A minibinder for a GNAT family acetyltransferase

The surface we are looking at lies near the amino terminus of a GNAT family acetyltransferase from Bacillota. It combines a helical stretch, a beta strand and the loops around them, and a minibinder of 70 residues covers it. Nothing here has been measured: the structures and all effects on binding are computed predictions.

The target: MIESAKISLNFVKKEPFTGSYKGMRYRLHKGEDEIVTTVWPEPFCYEKTADELKTVKKFELTPEGKEEAVKWLNEEYESHFVRKL

The starting binder: GLTYEFVYDEEAAKYYRKKFGKLEELTDSDGTILLAKKGNTYAAFIDEKNYAFITKKEYKRFLEILKSDD

A model of the two together, with the target as the first chain:
């Protein structure tokens, strides 16, 4: 699972944080006053992946919002990326 | 844009972490990123399970972010 302690909120405030977990690719970046969290399937990077393949959710730009963003990443992984059947 | 991606692969991360040898550990209030360079190759790690090969430009940017609170 993706762990919230491994993703620095201060980093996300300054640069997009981009990673992958077992076939699910994800990105956290700072919007206006929020964490914009995006998931999409491999193999392409954020910029080359069609918008229709991206699922986006916004969270508060706070430590609590980061916790919720990571929780959502794990939920998306379990719901859409574990097993093809 | 940025080219890096932290890949979750414990075996690969452990292997590359040892291959780079000496790492610079940078901790902020939310987490720890390990930065390494060897010759013209640069890498970043989040613990022993996640790794990214990064460009020299990205390495310098990560240093800026993590060594200061700018």
């Amino acid at each position: 699972m993706i762990e919230s302690a491994k993703i620095s909120l201060n980093f996300v405030k300054k640069e997009p944080f981009t990673g992958s977990y077992k076939g699910m690719r994800y990105r956290l970046h700072k919007g206006e006053d929020e964490i914009v969290t995006t998931v999409w399937p491999e193999p392409f990077c954020y910029e080359k992946t069609a918008d229709e393949l991206k699922t986006v959710k916004k969270f508060e730009l706070t430590p609590e919002g980061k916790e919720e963003a990571v929780k959502w990443l794990n939920e998306e992984y379990e719901s859409h990326f574990v097993r093809k059947l | 844009g940025l080219t890096y991606e932290f890949v979750y692969d414990e075996e690969a991360a452990k292997y590359y972490r040892k291959k780079f040898g000496k790492l610079e550990e940078l901790t902020d209030s939310d987490g720890t990123i390990l930065l390494a360079k060897k010759g013209n190759t640069y890498a970043a790690f989040i613990d022993e399970k996640n790794y990214a090969f990064i460009t020299k430009k990205e390495y310098k940017r990560f240093l800026e972010i993590l060594k200061s609170d700018d």

At the outset, the binder's first strand pairs with the target's strand through Phe6 and Tyr8. Binder Tyr4, Ile33, Phe62 and Ile65 gather around the target's helical Phe11, and salt bridges reach target Lys6, Lys14, Glu15 and Arg25. A script picks the mutations, and we compare each design with the best so far, which I call the working design.

If p.Tyr4Arg/p.Asp70Ile is applied to the binder, predicted binding goes down. Both positions are in loops. Tyr4 rests against target Phe11 and hydrogen-bonds to the Pro16 backbone, while Asp70 pairs with target Lys14. The variant has no reliably placed complex. Losing the ring, the negative charge or both could be responsible.

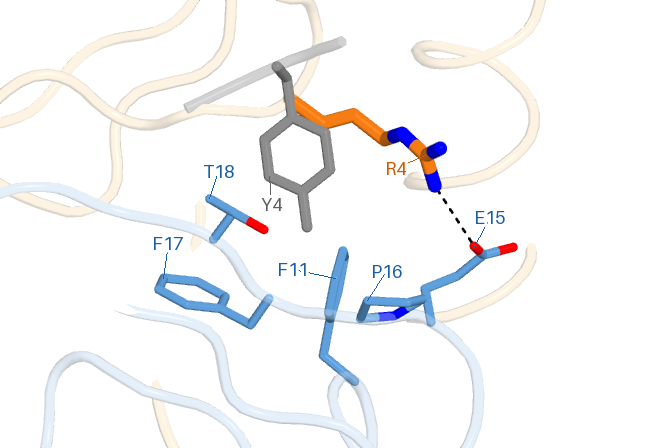
Here is p.Tyr4Arg near target Phe11 and Pro16, with the old side chain gray, the new one orange and target residues blue. Here and below, any dashes link polar atoms that lie close in one sampled model; the text counts only contacts that most of the models share.

Let's talk about p.Phe6Asn/p.Arg61Lys. It is predicted to hurt binding badly. Phe6, in the first strand, lies against target Phe17, and Arg61, in the second helix, forms a salt bridge with target Glu15. No dependable binding arrangement emerges. Since lysine keeps the charge, I suspect the lost aromatic ring, although the mutations are not separated.

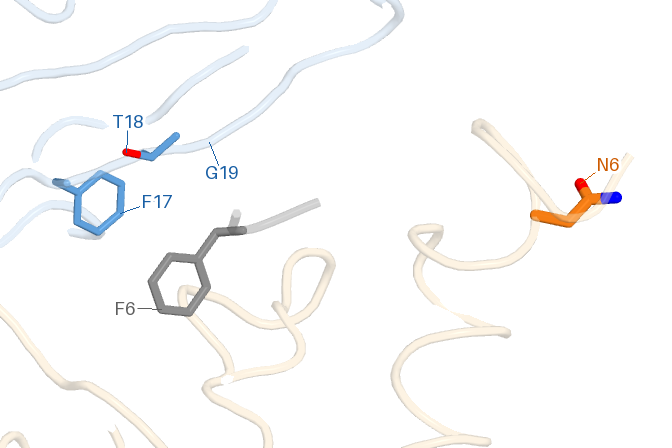
The p.Phe6Asn mutation is overlaid on the earlier pose, beside target Phe17, Thr18 and Gly19.

As a variant of the working design, p.Leu2Met/p.Ser29Lys/p.Gly31Ala is a stronger predicted binder. Among these loop residues, Met2 meets target Glu15 just as leucine does, and Lys29 gives up serine's faint contact with target Asn10. Where Gly31 only grazes target Ala5, Ala31 settles against Lys6 and Ser8. Its methyl group may fill a gap or steady the loop, but the gain belongs to the trio, and all three carry forward.

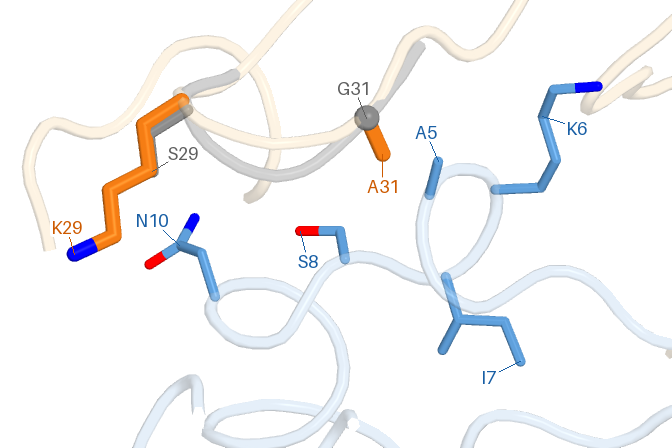
We see p.Ser29Lys/p.Gly31Ala with target Ala5, Lys6, Ser8 and Asn10.

Predicted binding after p.Met2Leu/p.Thr27Glu/p.Ala31Gly is reduced. Position 2 still touches target Glu15, and position 27, in the second strand, has no lasting contact either way. Returning to glycine removes the contacts with target Lys6 and Ser8, and binder Glu5 loses its packing against target Ser20. This fits a useful role for Ala31 without proving it.

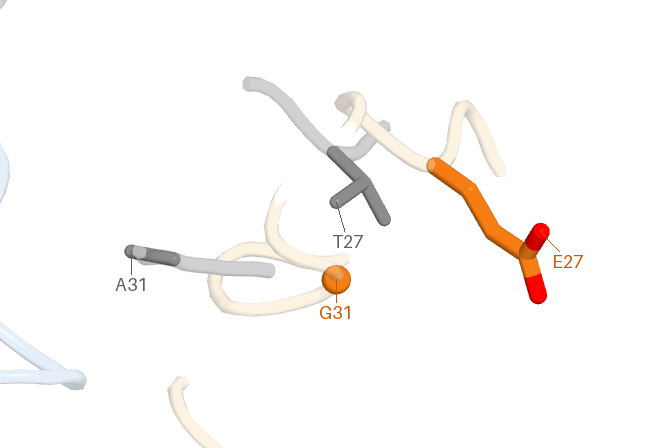
For p.Thr27Glu/p.Ala31Gly, the old binder is overlaid on the new pose, with no target residue close enough to draw.

Consider p.Glu5Tyr. Relative to the working design, modelled affinity is greatly lowered. Glu5, just before the first strand, lies over target Gly19, hydrogen-bonds to Ser20 and forms a salt bridge with Arg25. With tyrosine, the binder cannot be placed with confidence. A bulky, neutral ring is probably a poor substitute for that carboxylate.

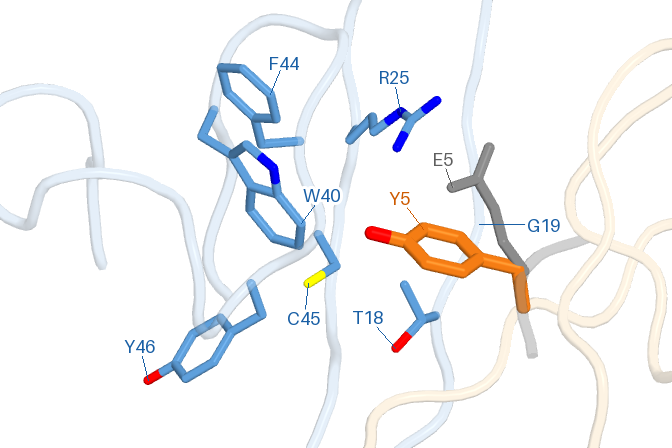
This is p.Glu5Tyr among target residues including Thr18, Gly19, Arg25 and Trp40.

For p.Leu66Met against the working design, the computed verdict is better. Leu66, in the second helix, makes no persistent target contact, whereas methionine brushes target Ser8 and Phe11. The salt bridge from binder Asp70 to target Lys14 also returns. A flexible, unbranched chain may fit this edge more comfortably, though the direct contacts are slight. Met66 joins the working design.

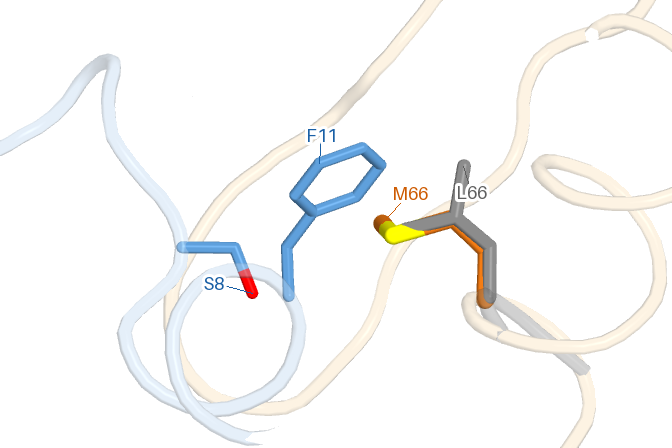
The p.Leu66Met mutation appears beside target Ser8 and Phe11.

If we apply p.Ile33Asn/p.Asp70Leu, expected binding falls sharply. Ile33, in the third strand, touches target Phe11, and Asp70 pairs with target Lys14. The variant finds no convincing position on the target. A polar amide beside the ring could be costly, as could the missing salt bridge.

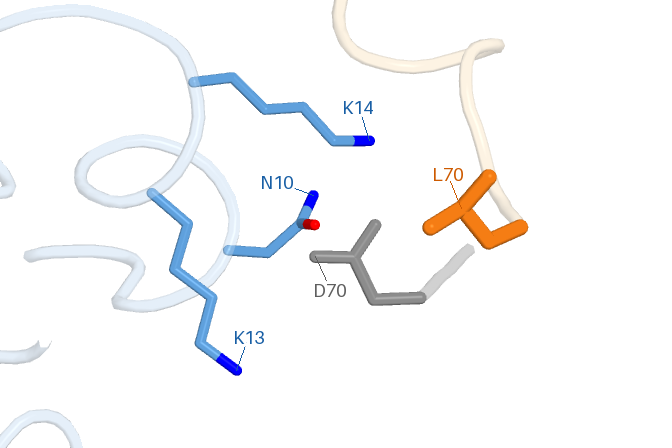
Here p.Asp70Leu is overlaid on the earlier pose, near target Asn10, Lys13 and Lys14.

Let's turn to p.Phe6Pro/p.Tyr8Trp/p.Ala31Gly. It hurts predicted binding severely. Pro6 touches target Thr18 and Gly19 but loses phenylalanine's contact with Phe17 and its backbone pairing with Thr18 and Ser20. Proline has no amide hydrogen to donate, which plausibly disrupts the paired strands. Trp8 still reaches target Tyr21 and Lys22, Gly31 makes only glancing contacts, and binder Tyr4 shifts from target Phe11 and Pro16 to Thr18.

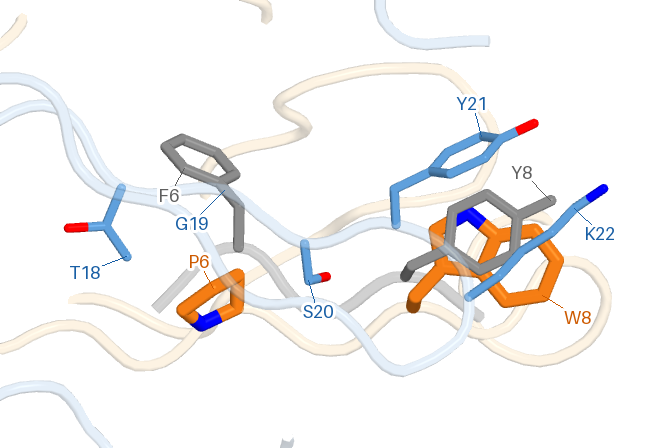
We see p.Phe6Pro/p.Tyr8Trp along target Thr18 through Lys22, with the old binder overlaid on the new pose.

As a variant of the working design, p.Ile46Leu is a far weaker binder in the prediction. Ile46 reaches from a loop to both Lys6 and Phe17 of the target; leucine retains only Phe17. Binder Tyr8 also loses its backbone pairing with target Ser20, and Asp30 its contact with target Ser8, despite new contacts from binder Phe6 and Ala31. Simply moving a side-chain branch seems to unsettle the wider interface.

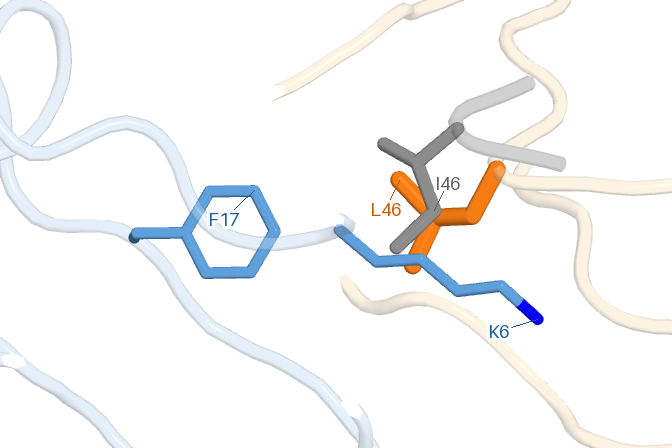
This is p.Ile46Leu with target Lys6 and Phe17.

Modelled binding after p.Glu5Asp is much reduced. Aspartate keeps the salt bridge to target Arg25 and the contact with Gly19, but loses Thr18 and the hydrogen bond to Ser20. Binder Phe6 gains a bond to Ser20 as Tyr8 loses its own, and Ile33 leaves target Phe11. Charge alone appears insufficient here: glutamate's extra length probably matters too.

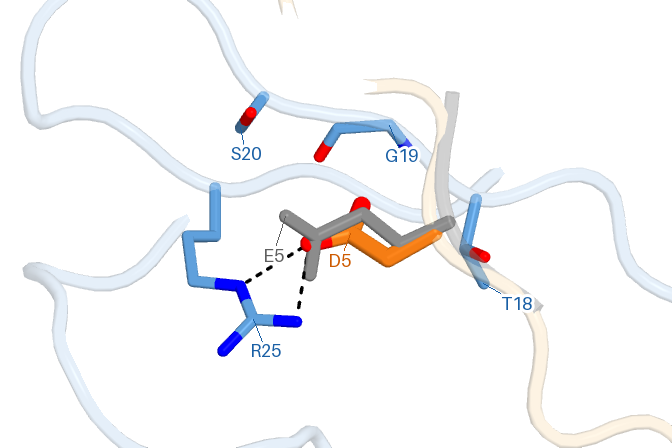
The p.Glu5Asp mutation is shown with target Thr18, Gly19, Ser20 and Arg25.

Consider p.Val7Ile/p.Leu63Lys. Relative to the working design, predicted affinity is raised. Position 7, in the first strand, only skims target Ser20 before and after, and position 63, in the second helix, makes no stable target contact. The contacts do not explain this gain. Better internal packing or a more polar helix surface might contribute. Both mutations carry forward.

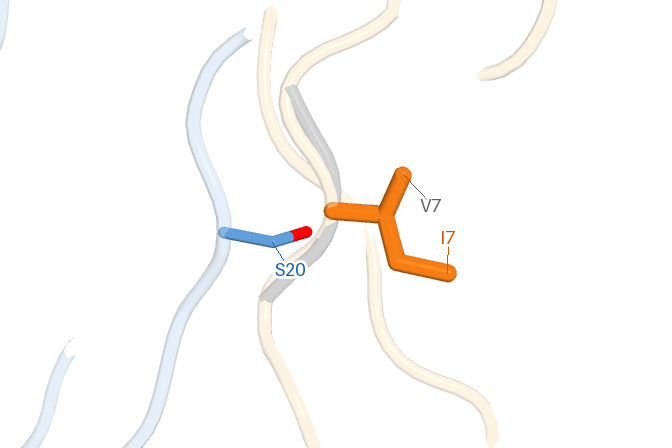
Here is p.Val7Ile beside target Ser20.

For p.Ile65His against the working design, the computed verdict is far worse. Ile65, in the second helix, nestles against target Phe11, Lys14 and Glu15, with a backbone hydrogen bond to Asn10. Histidine leaves the complex uncertain. Its flat, polar ring may fit poorly among an aromatic ring and the carbon stems of two charged side chains.

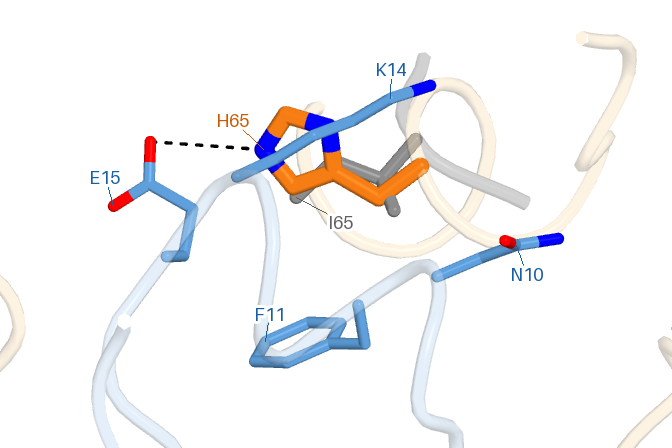
We see p.Ile65His amid target Asn10, Phe11, Lys14 and Glu15.

If p.Phe6Val/p.Phe62Asn/p.Ser68Thr is applied, predicted binding drops steeply. Beforehand, Phe6 meets target Phe17, Phe62 in the second helix meets target Phe11, and Ser68 in the tail hydrogen-bonds to target Lys14. Afterward, there is no trustworthy complex to inspect. Removing two aromatic rings is a plausible cause, but we cannot divide the blame.

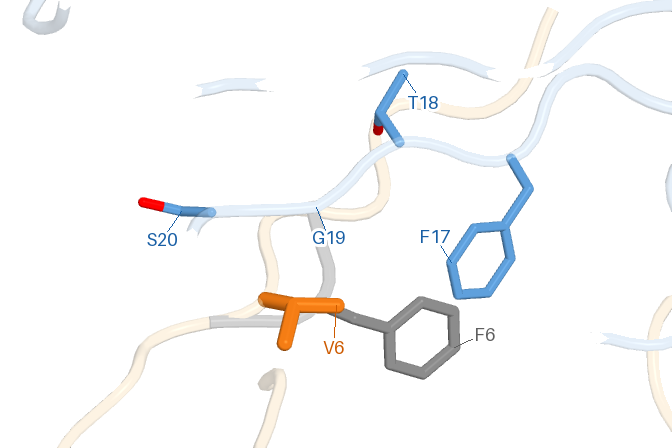
This is p.Phe6Val alongside target Phe17 through Ser20.

Let's talk about p.Met2Leu/p.Ile7Val/p.Tyr8Phe. It hurts modelled binding. Yet all three positions keep their contacts, with Phe8 still paired to target Ser20 and lying against Tyr21 and Lys22, so the contacts offer no explanation. The cost could come from either reversal or from losing tyrosine's hydroxyl.

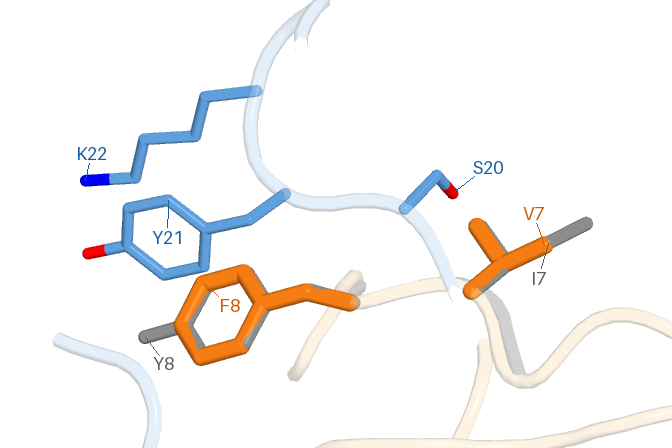
The p.Ile7Val/p.Tyr8Phe pair appears with target Ser20, Tyr21 and Lys22.

As a variant of the working design, p.Ile65Asp is expected to be a much weaker binder. Isoleucine's fit against target Phe11, Lys14 and Glu15 gives way to an unresolved placement. Aspartate could in principle pair with Lys14, but it brings negative charge near Glu15 and removes nonpolar surface. Together with histidine, it suggests that this position needs hydrophobic packing.

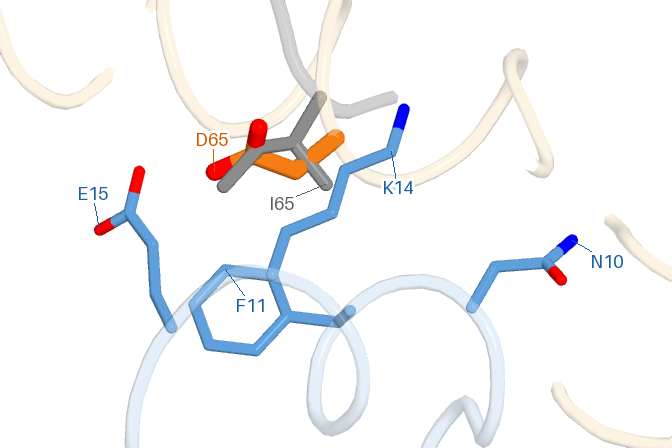
Here is p.Ile65Asp with target Asn10, Phe11, Lys14 and Glu15.

Computed binding after p.Phe6Tyr/p.Tyr8Glu/p.Phe62Asn is greatly reduced. Tyr6 preserves the strand pairing and the contact with target Phe17. Glu8, however, keeps only target Tyr21, losing Ser20 and Lys22, and Asn62 hardly reaches target Phe11. Binder Tyr4 also lets go of target Phe11 and Pro16. The lost contacts point toward positions 8 and 62, without clearing Tyr6.

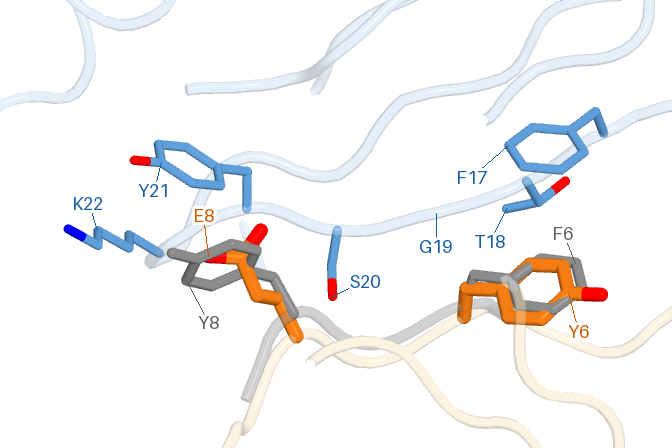
We see p.Phe6Tyr/p.Tyr8Glu along target Phe17 through Lys22.

Consider p.Phe62Tyr/p.Ile65His. Relative to the working design, predicted affinity is sharply lowered. Both original side chains press against target Phe11, and the variant has no well-defined binding position. Since His65 is very damaging alone, we learn little about whether position 62 tolerates a hydroxyl.

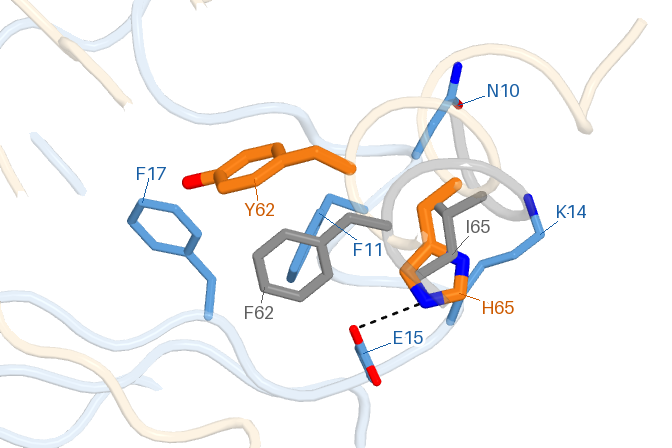
This is p.Phe62Tyr/p.Ile65His near target Phe11, Lys14, Glu15 and Phe17.

The best design overall therefore carries p.Leu2Met/p.Val7Ile/p.Ser29Lys/p.Gly31Ala/p.Leu63Lys/p.Leu66Met. It is predicted to be far better than the starting binder, and its interface is modelled with confidence.

Its sequence: GMTYEFIYDEEAAKYYRKKFGKLEELTDKDATILLAKKGNTYAAFIDEKNYAFITKKEYKRFKEIMKSDD

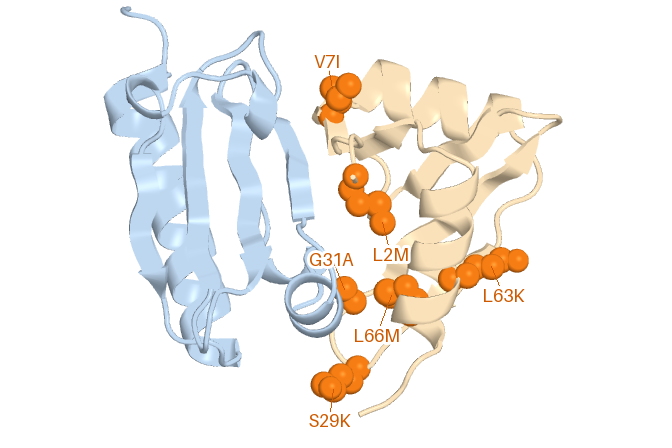
The whole final complex has the target in pale blue, the binder in pale orange and the side chains that differ from the start as orange spheres.

So what does this target want? Along its strand, the predictions favor backbone pairing with Thr18 and Ser20, supported by the binder's aromatic Phe6 and Tyr8. They favor glutamate at binder position 5, able to reach both target Ser20 and Arg25, and isoleucine at 46, spanning target Lys6 and Phe17. Around target Phe11, they favor keeping the largely nonpolar cluster of binder Tyr4, Phe62 and Ile65.

At the rim, the favored design has binder Arg61 pairing with target Glu15, Ser68 bonding to target Lys14, and Asp28 and Asp30 bonding to the target's Ser8 to Asn10 stretch. The predicted gains come from the edges or outside the interface: Met66 on its own, and the others, including the small Ala31, only in groups.

The predictions argue against polar or charged residues at binder position 65, and against combinations that strip aromatic rings from the interface or put proline in the pairing strand. They also warn against trusting a mutation because it looks conservative, since aspartate at 5 and leucine at 46 each carry a large predicted cost.